Reading a minibinder's interface with an Acinetobacter DUF2147 protein

The target is a DUF2147 domain-containing protein from Acinetobacter, or possibly one domain of it: MFLKWILLLALNSTMYQMAFAQDMNDLSGLWKVIDDKSGFTLVKIKITKQDRNSYNGNIVEAFNPPNAPAKNLSGLTGFQLLTGLQQNLNNPKSFSKGKVIDPAINQLYEVNGKLNTKGTVLILRSNSDEEKAGRKLSWIRMK

The starting design is a helical minibinder of 73 residues: METLEEYLRRRIKKLMPEADDAQLEYILRIGLDTDPEDIDWYLEDMSEEEKELHYAAQHYKEYGYYPPEGELQ

The two are predicted to dock like this:
């Protein structure tokens, strides 16, 4: 009698562990926004899934670069840095139509994105108009 | 043989001697974590030194050994 219950608990525990496995293509979580030249973390953002395949990202913490004049950062917490980034369901490491607002210059960019196999590096490139003058943003997953 | 992380730290210091610790850690993370099939999209607008570094990392990831040094420019 006890063996029967132990086997059922073990089976449930295994399924429970599988349910906690992270989807590597799910952007939800905490990310660092890196300045490509300095390697400095500019902000930490929380990415949240809005729909089946759409993501927003909001600043949870912002930092002054070490060699720049200190600025008042109090208005940045909660700021929606990323809006409406859409996952391609047929190619789930590919993302498009996202909007990123650069808070320093208050300029909006439409971005495409690629996620690495590990789900730890998200590279976003602006849909610059006619030239290859697009900005690259490198976002690194924290957890 | 050097681990990929040890190799990248050494090569970053040789190819980009002006890089500070924050730059080194960022470049290292990209070299460790970027998939080989995506590396060109990451490198599109990078310096020749950064390209050389990442192609060497890709070589190791693909073939299991490091490319010859000193012949890469």

The site spans several target strands and their loops. It offers nonpolar side chains, including Ile34, Val121, Ile123 and Ile140, among positive ones such as Lys114, Lys118, Arg125 and Lys136. The binder meets it with its second and third helices and nearby loops.

All structures here are computed, and every verdict on binding is a prediction drawn from a modelled interface, with nothing measured. Each mutant is made from the best design so far, the incumbent, and compared with it.

What does Tyr26→Leu do in the binder's second helix?

Result: The mutant is predicted to bind worse. Tyr26 lies against the target's Ile34, Asp36, Gly39, Ser138 and Ile140, hydrogen bonding to Asp36 and Ser138. Leucine is shorter and cannot make those bonds, which may matter in this setting, though the mutant has no reliable placement to inspect.

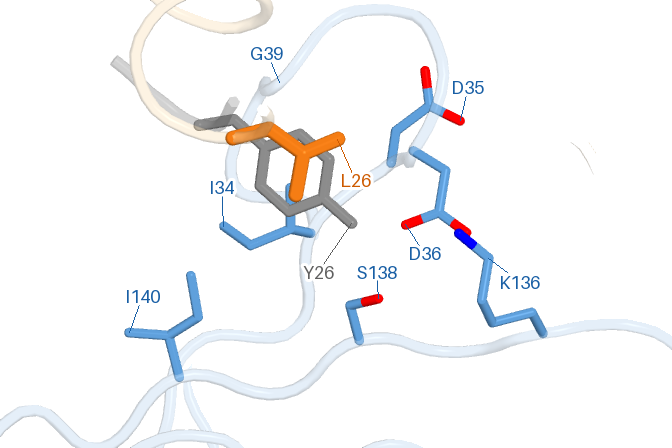
Tyr26→Leu near Ile34, Asp36 and Ser138, overlaid on the earlier pose, with the old side chain gray, the new one orange and target residues blue. These views use one predicted model apiece and draw its polar contacts as dashes; the description keeps to bonds found in a majority of the models.

How does Asp45→Phe fare in the loop after the binder's third helix?

Result: Predicted affinity decreases sharply. Asp45 forms a salt bridge with the target's Arg125, which an uncharged ring cannot do. No convincing pose emerges, so nothing appears to compensate in this design.

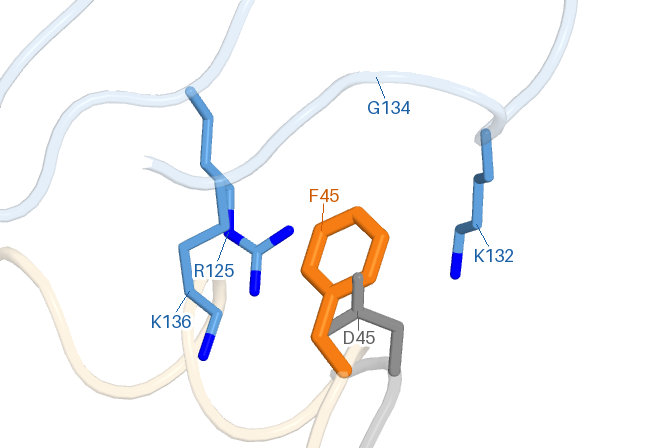
Asp45→Phe near the target's Arg125 and Lys136, overlaid on the earlier pose.

What follows from Tyr42→Arg in the third helix?

Result: This is expected to be a much weaker binder, and its position is uncertain. Tyr42 rests on the target's Ile123 and Lys136, while its backbone hydrogen bonds to Arg125. Arginine trades the ring for a positive charge, probably a poor match for these nonpolar and positive neighbors.

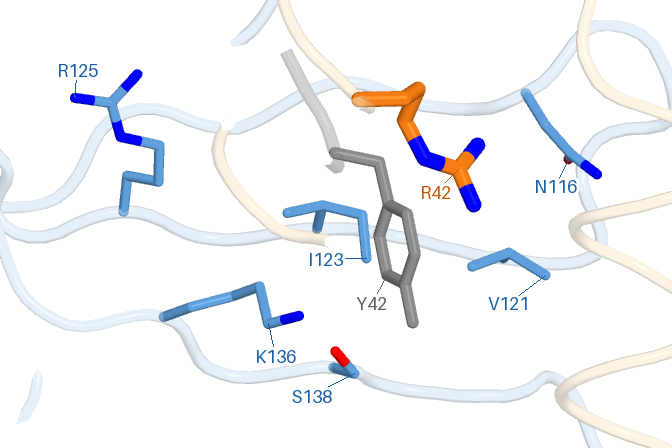
Tyr42→Arg with the target's Ile123, Arg125 and Lys136.

And Trp41→Glu, one position earlier?

Result: The mutant is predicted to bind far worse, with no dependable pose. Trp41 covers the target's Gly113, Lys114, Ile123 and Arg125, and its backbone hydrogen bonds to Arg125. Glutamate complements the nearby charges but presumably cannot replace so broad a packing surface.

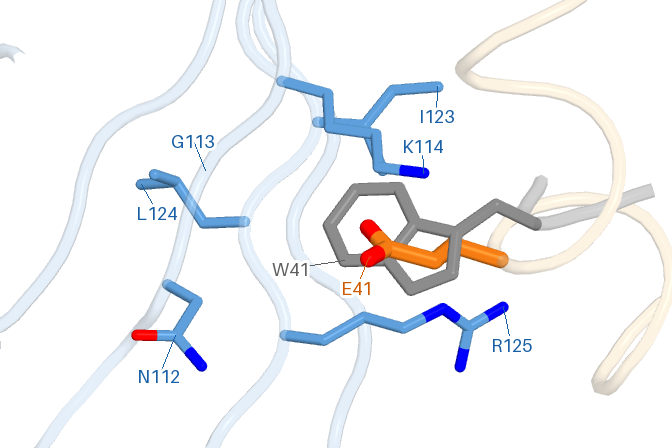
Trp41→Glu near the target's Lys114, Ile123 and Arg125, overlaid on the earlier pose.

What happens with Gln23→Met in the second helix?

Result: Predicted affinity increases, and this mutant becomes the incumbent. Gln23 touches the target's Ser38 and hydrogen bonds to the backbone of Lys37. Methionine gives up the bond and nestles against both residues, suggesting that flexible nonpolar contact serves this loop better.

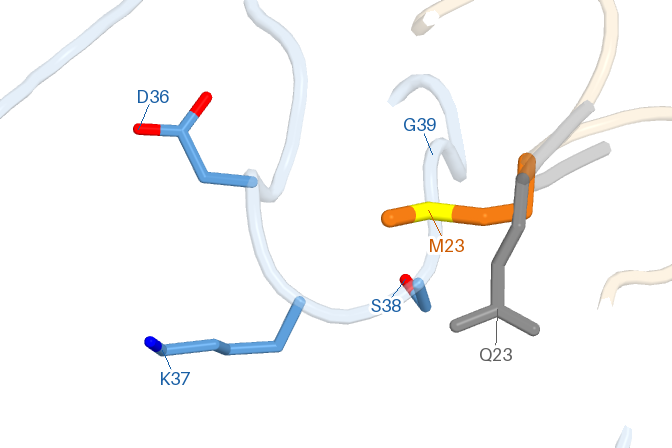
Gln23→Met with the target's Lys37 and Ser38.

With Met23 in place, what does Tyr26→Asp do?

Result: It is expected to be a weaker binder. The pose shifts, and Asp26 forms a salt bridge with the target's Lys32, keeping Ile34 and Ile140 but leaving Asp36, Gly39 and Ser138. The binder's Ile30 gains contacts, Met23 swaps Ser38 for Phe40, and Trp41 loses Gly113 and Lys114. The new charge pair seems not to repay the lost packing.

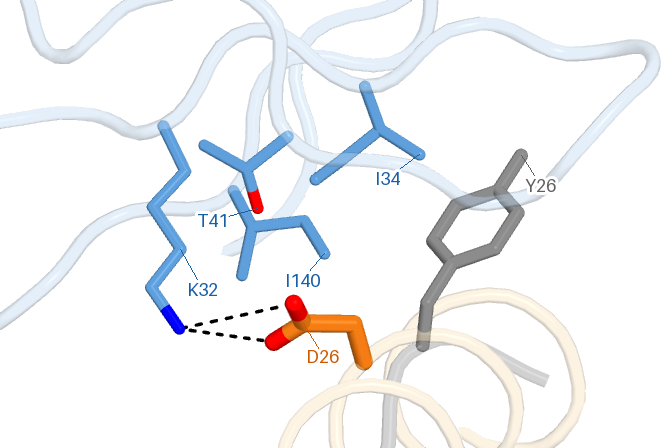
Tyr26→Asp near the target's Lys32, Ile34 and Ile140, with the old binder overlaid on the new pose.

What about Tyr26→Glu together with Leu43→Ile in the third helix?

Result: Predicted affinity falls steeply, and the mutant cannot be placed with confidence. Glutamate puts a charge where Tyr26 meets the target's isoleucines, while Leu43 only grazes Arg125. The first mutation is the likelier cause, but the two are not separated.

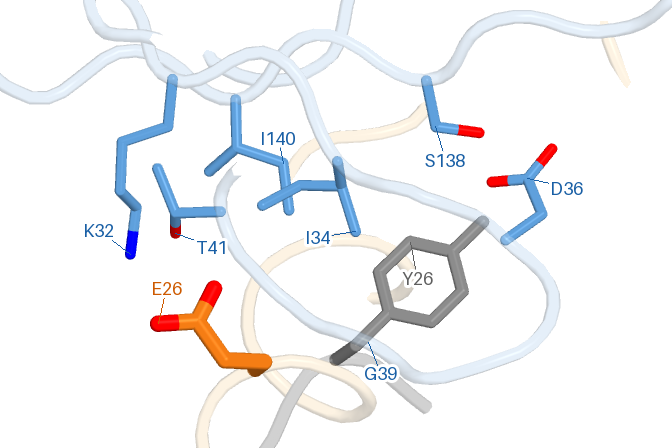
Tyr26→Glu near the target's Ile34, Asp36 and Ile140, overlaid on the earlier pose.

How do Met23→Leu and Arg29→Met, both in the second helix, fare together?

Result: The pair is predicted to bind worse. Leu23 loses the target's Lys37 but keeps Ser38, adding a hydrogen bond between their backbones. Met29 touches Ile140 just as arginine does, and the binder's Glu44 gains a salt bridge with Arg125. These contacts do not clearly explain the decline or assign it to either mutation.

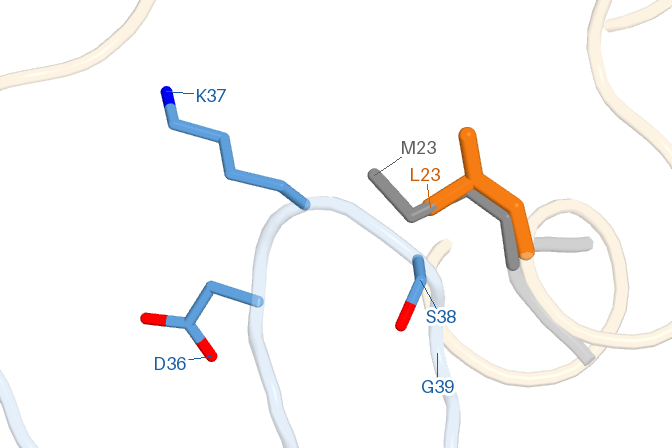
Met23→Leu with the target's Lys37 and Ser38.

What comes of Asp45→Glu in the binder's loop?

Result: A much weaker binder is expected, with no trustworthy pose. Glutamate keeps the charge that pairs Asp45 with the target's Arg125 but reaches one carbon farther. Charge alone is apparently not enough, and the fit of the side chain may matter.

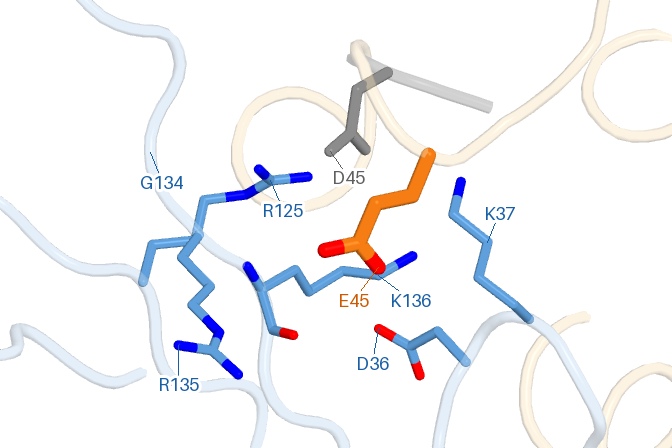
Asp45→Glu near the target's Arg125 and Lys136, overlaid on the earlier pose.

What does Asp33→Glu do in the loop after the second helix?

Result: Predicted affinity decreases. Glu33 retains the hydrogen bond to the target's Thr120 and the one from its own backbone to Asn116, but loses the salt bridge with Lys118. The longer side chain probably misplaces the charge.

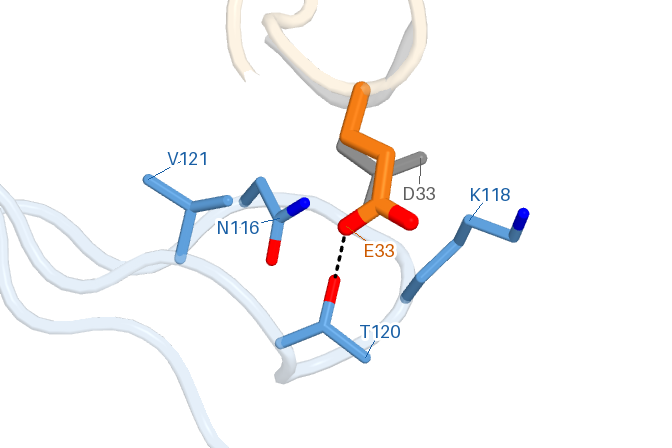
Asp33→Glu with the target's Asn116, Lys118 and Thr120.

And Asp33→Tyr at the same position?

Result: This mutant is predicted to bind far worse and finds no reliable pose. Tyrosine removes the charge that pairs with the target's Lys118 and adds bulk beside Asn116 and Thr120. Both substitutions suggest that this spot suits a short acid.

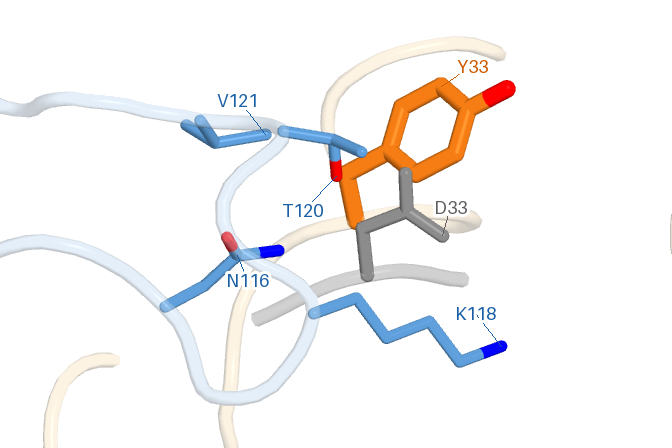
Asp33→Tyr with the target's Asn116, Lys118 and Thr120.

What is the effect of Met46→Ala in the loop after the third helix?

Result: The mutant is expected to be a stronger binder and takes over as incumbent. Met46 merely brushes the target's Lys136, and Ala46 makes no lasting contact, so the contacts leave the gain unexplained.

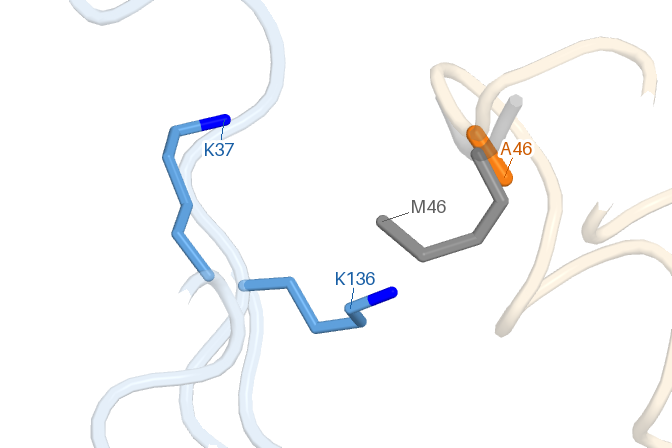
Met46→Ala with the target's Lys37 and Lys136.

What happens when Tyr26→Leu and Asp45→Phe are combined on this incumbent?

Result: Predicted affinity increases, and both mutations are carried forward. The pose shifts. Leu26 keeps the target's Ile34, Ser138 and Ile140 and reaches Val121, giving up Asp36, Gly39 and the hydrogen bond to Ser138. Phe45 exchanges the salt bridge for packing against Arg125, Gly134 and Arg135.

Elsewhere, the binder's Ala19 and Asp20 form backbone hydrogen bonds with the target's Ser38 and Gly39, while Met23 leaves Lys37 and Ser38, and Arg29 leaves Ile140. Each mutation alone lowered predicted affinity in the starting design, so their value seems to depend on the new pose. Whether that needs both, or also Met23 and Ala46, is unresolved.

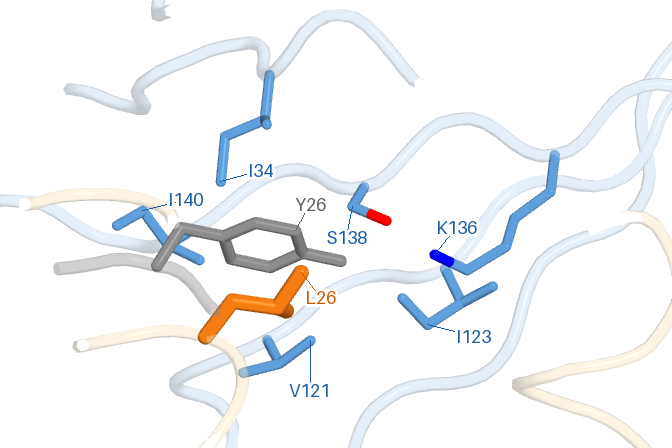
Tyr26→Leu near the target's Ile34, Val121 and Ile140, with the old binder overlaid on the new pose.

In this pose, what does Tyr42→Phe do?

Result: Predicted affinity is essentially unchanged, and the incumbent stays. Tyr42 now sits against the target's Lys114, Asn116 and Ile123, hydrogen bonding to the backbone of Leu115 and Asn116. Phenylalanine loses those bonds but keeps the packing and extends it to Leu115. The binder's Thr34 also gains Asn116 as Ile30 loses Val121. The ring seems to matter more than its hydroxyl.

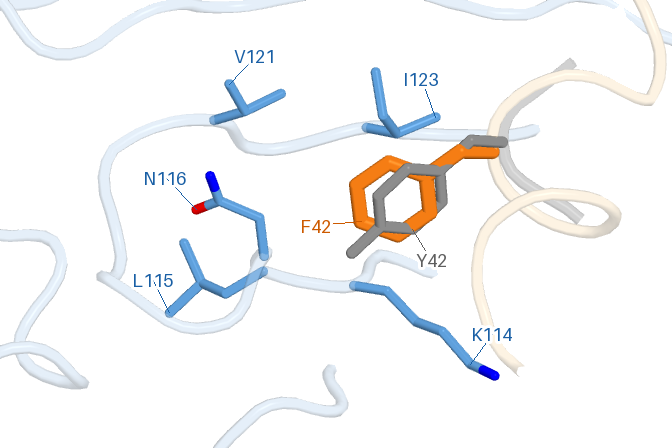
Tyr42→Phe with the target's Lys114, Leu115, Asn116 and Ile123.

How does Tyr42→Asp compare?

Result: It is predicted to bind far worse, with no settled placement. Aspartate offers a charge to the target's Lys114 but is probably too small and polar to cover Ile123. Like arginine earlier, it removes the ring that phenylalanine preserves.

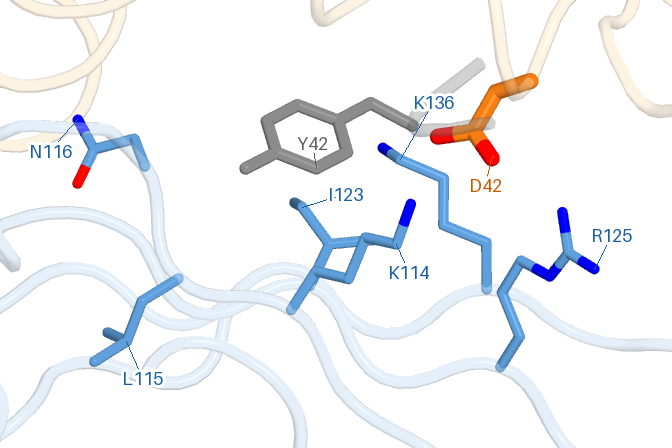
Tyr42→Asp near the target's Lys114, Asn116 and Ile123, overlaid on the earlier pose.

What does Arg9→Lys do in the binder's first helix?

Result: The mutant is expected to bind about as well, so the incumbent stands. Neither side chain steadily touches the target, and the charge is conserved. A new contact between the binder's Glu18 and the target's Pro66 brings no evident benefit.

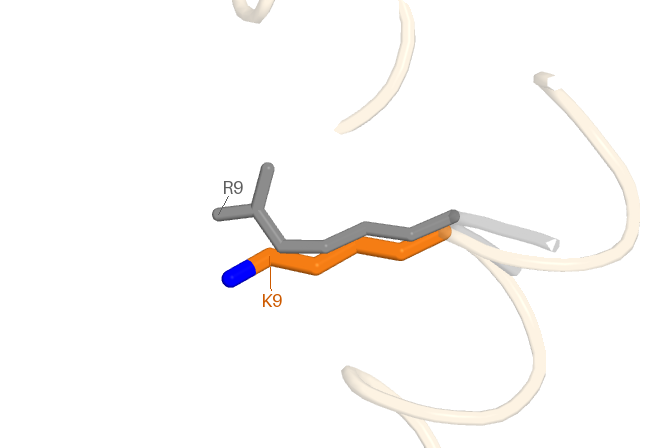
Arg9→Lys, with no target residue close enough to be drawn.

What follows from Asp38→Glu and Tyr42→Phe together in the third helix?

Result: Predicted affinity drops sharply, and no credible pose is found. Asp38 forms a salt bridge with the target's Lys114, close to where Tyr42 sits. Because Tyr42→Phe alone is neutral, suspicion falls on the longer acid, acting by itself or in combination with Phe42.

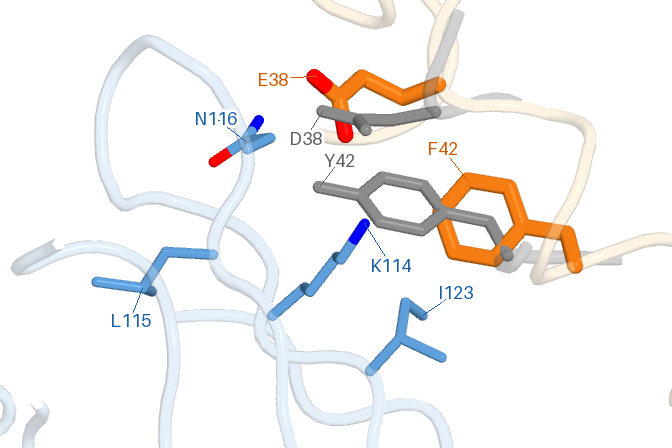
Asp38→Glu and Tyr42→Phe near the target's Lys114 and Asn116, overlaid on the earlier pose.

The best design overall carries Gln23→Met, Tyr26→Leu, Asp45→Phe and Met46→Ala. It is predicted to bind far better than the start, with a confidently modelled interface: METLEEYLRRRIKKLMPEADDAMLELILRIGLDTDPEDIDWYLEFASEEEKELHYAAQHYKEYGYYPPEGELQ

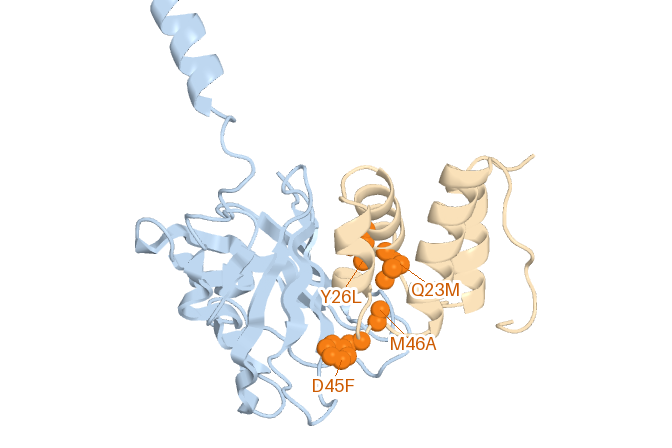
The final complex, with the target pale blue, the binder pale orange and side chains that differ from the start as orange spheres.

The predictions favor a binder that covers the target's nonpolar strand surface. That means tryptophan at binder position 41 and tyrosine or phenylalanine at 42, over Ile123 and Lys114. They also favor Leu26 against Ile34, Val121 and Ile140 together with Phe45 against Arg125, a pairing supported only in the shifted pose with Met23 and Ala46 present.

Around this core, the models favor short acids, with binder Asp33 facing Lys118 and Asp38 facing Lys114. In the final pose, the binder's Glu44 and Glu50 also pair with Arg125 and Lys136, and Ala19 and Asp20 hold the loop at Ser38 and Gly39, though none of these is tested by mutation.

The predictions argue against charged replacements at binder positions 26, 41 and 42, against tyrosine at 33, and against lengthening an interface aspartate to glutamate. They also caution against dismissing a mutation for good after seeing it in only one setting.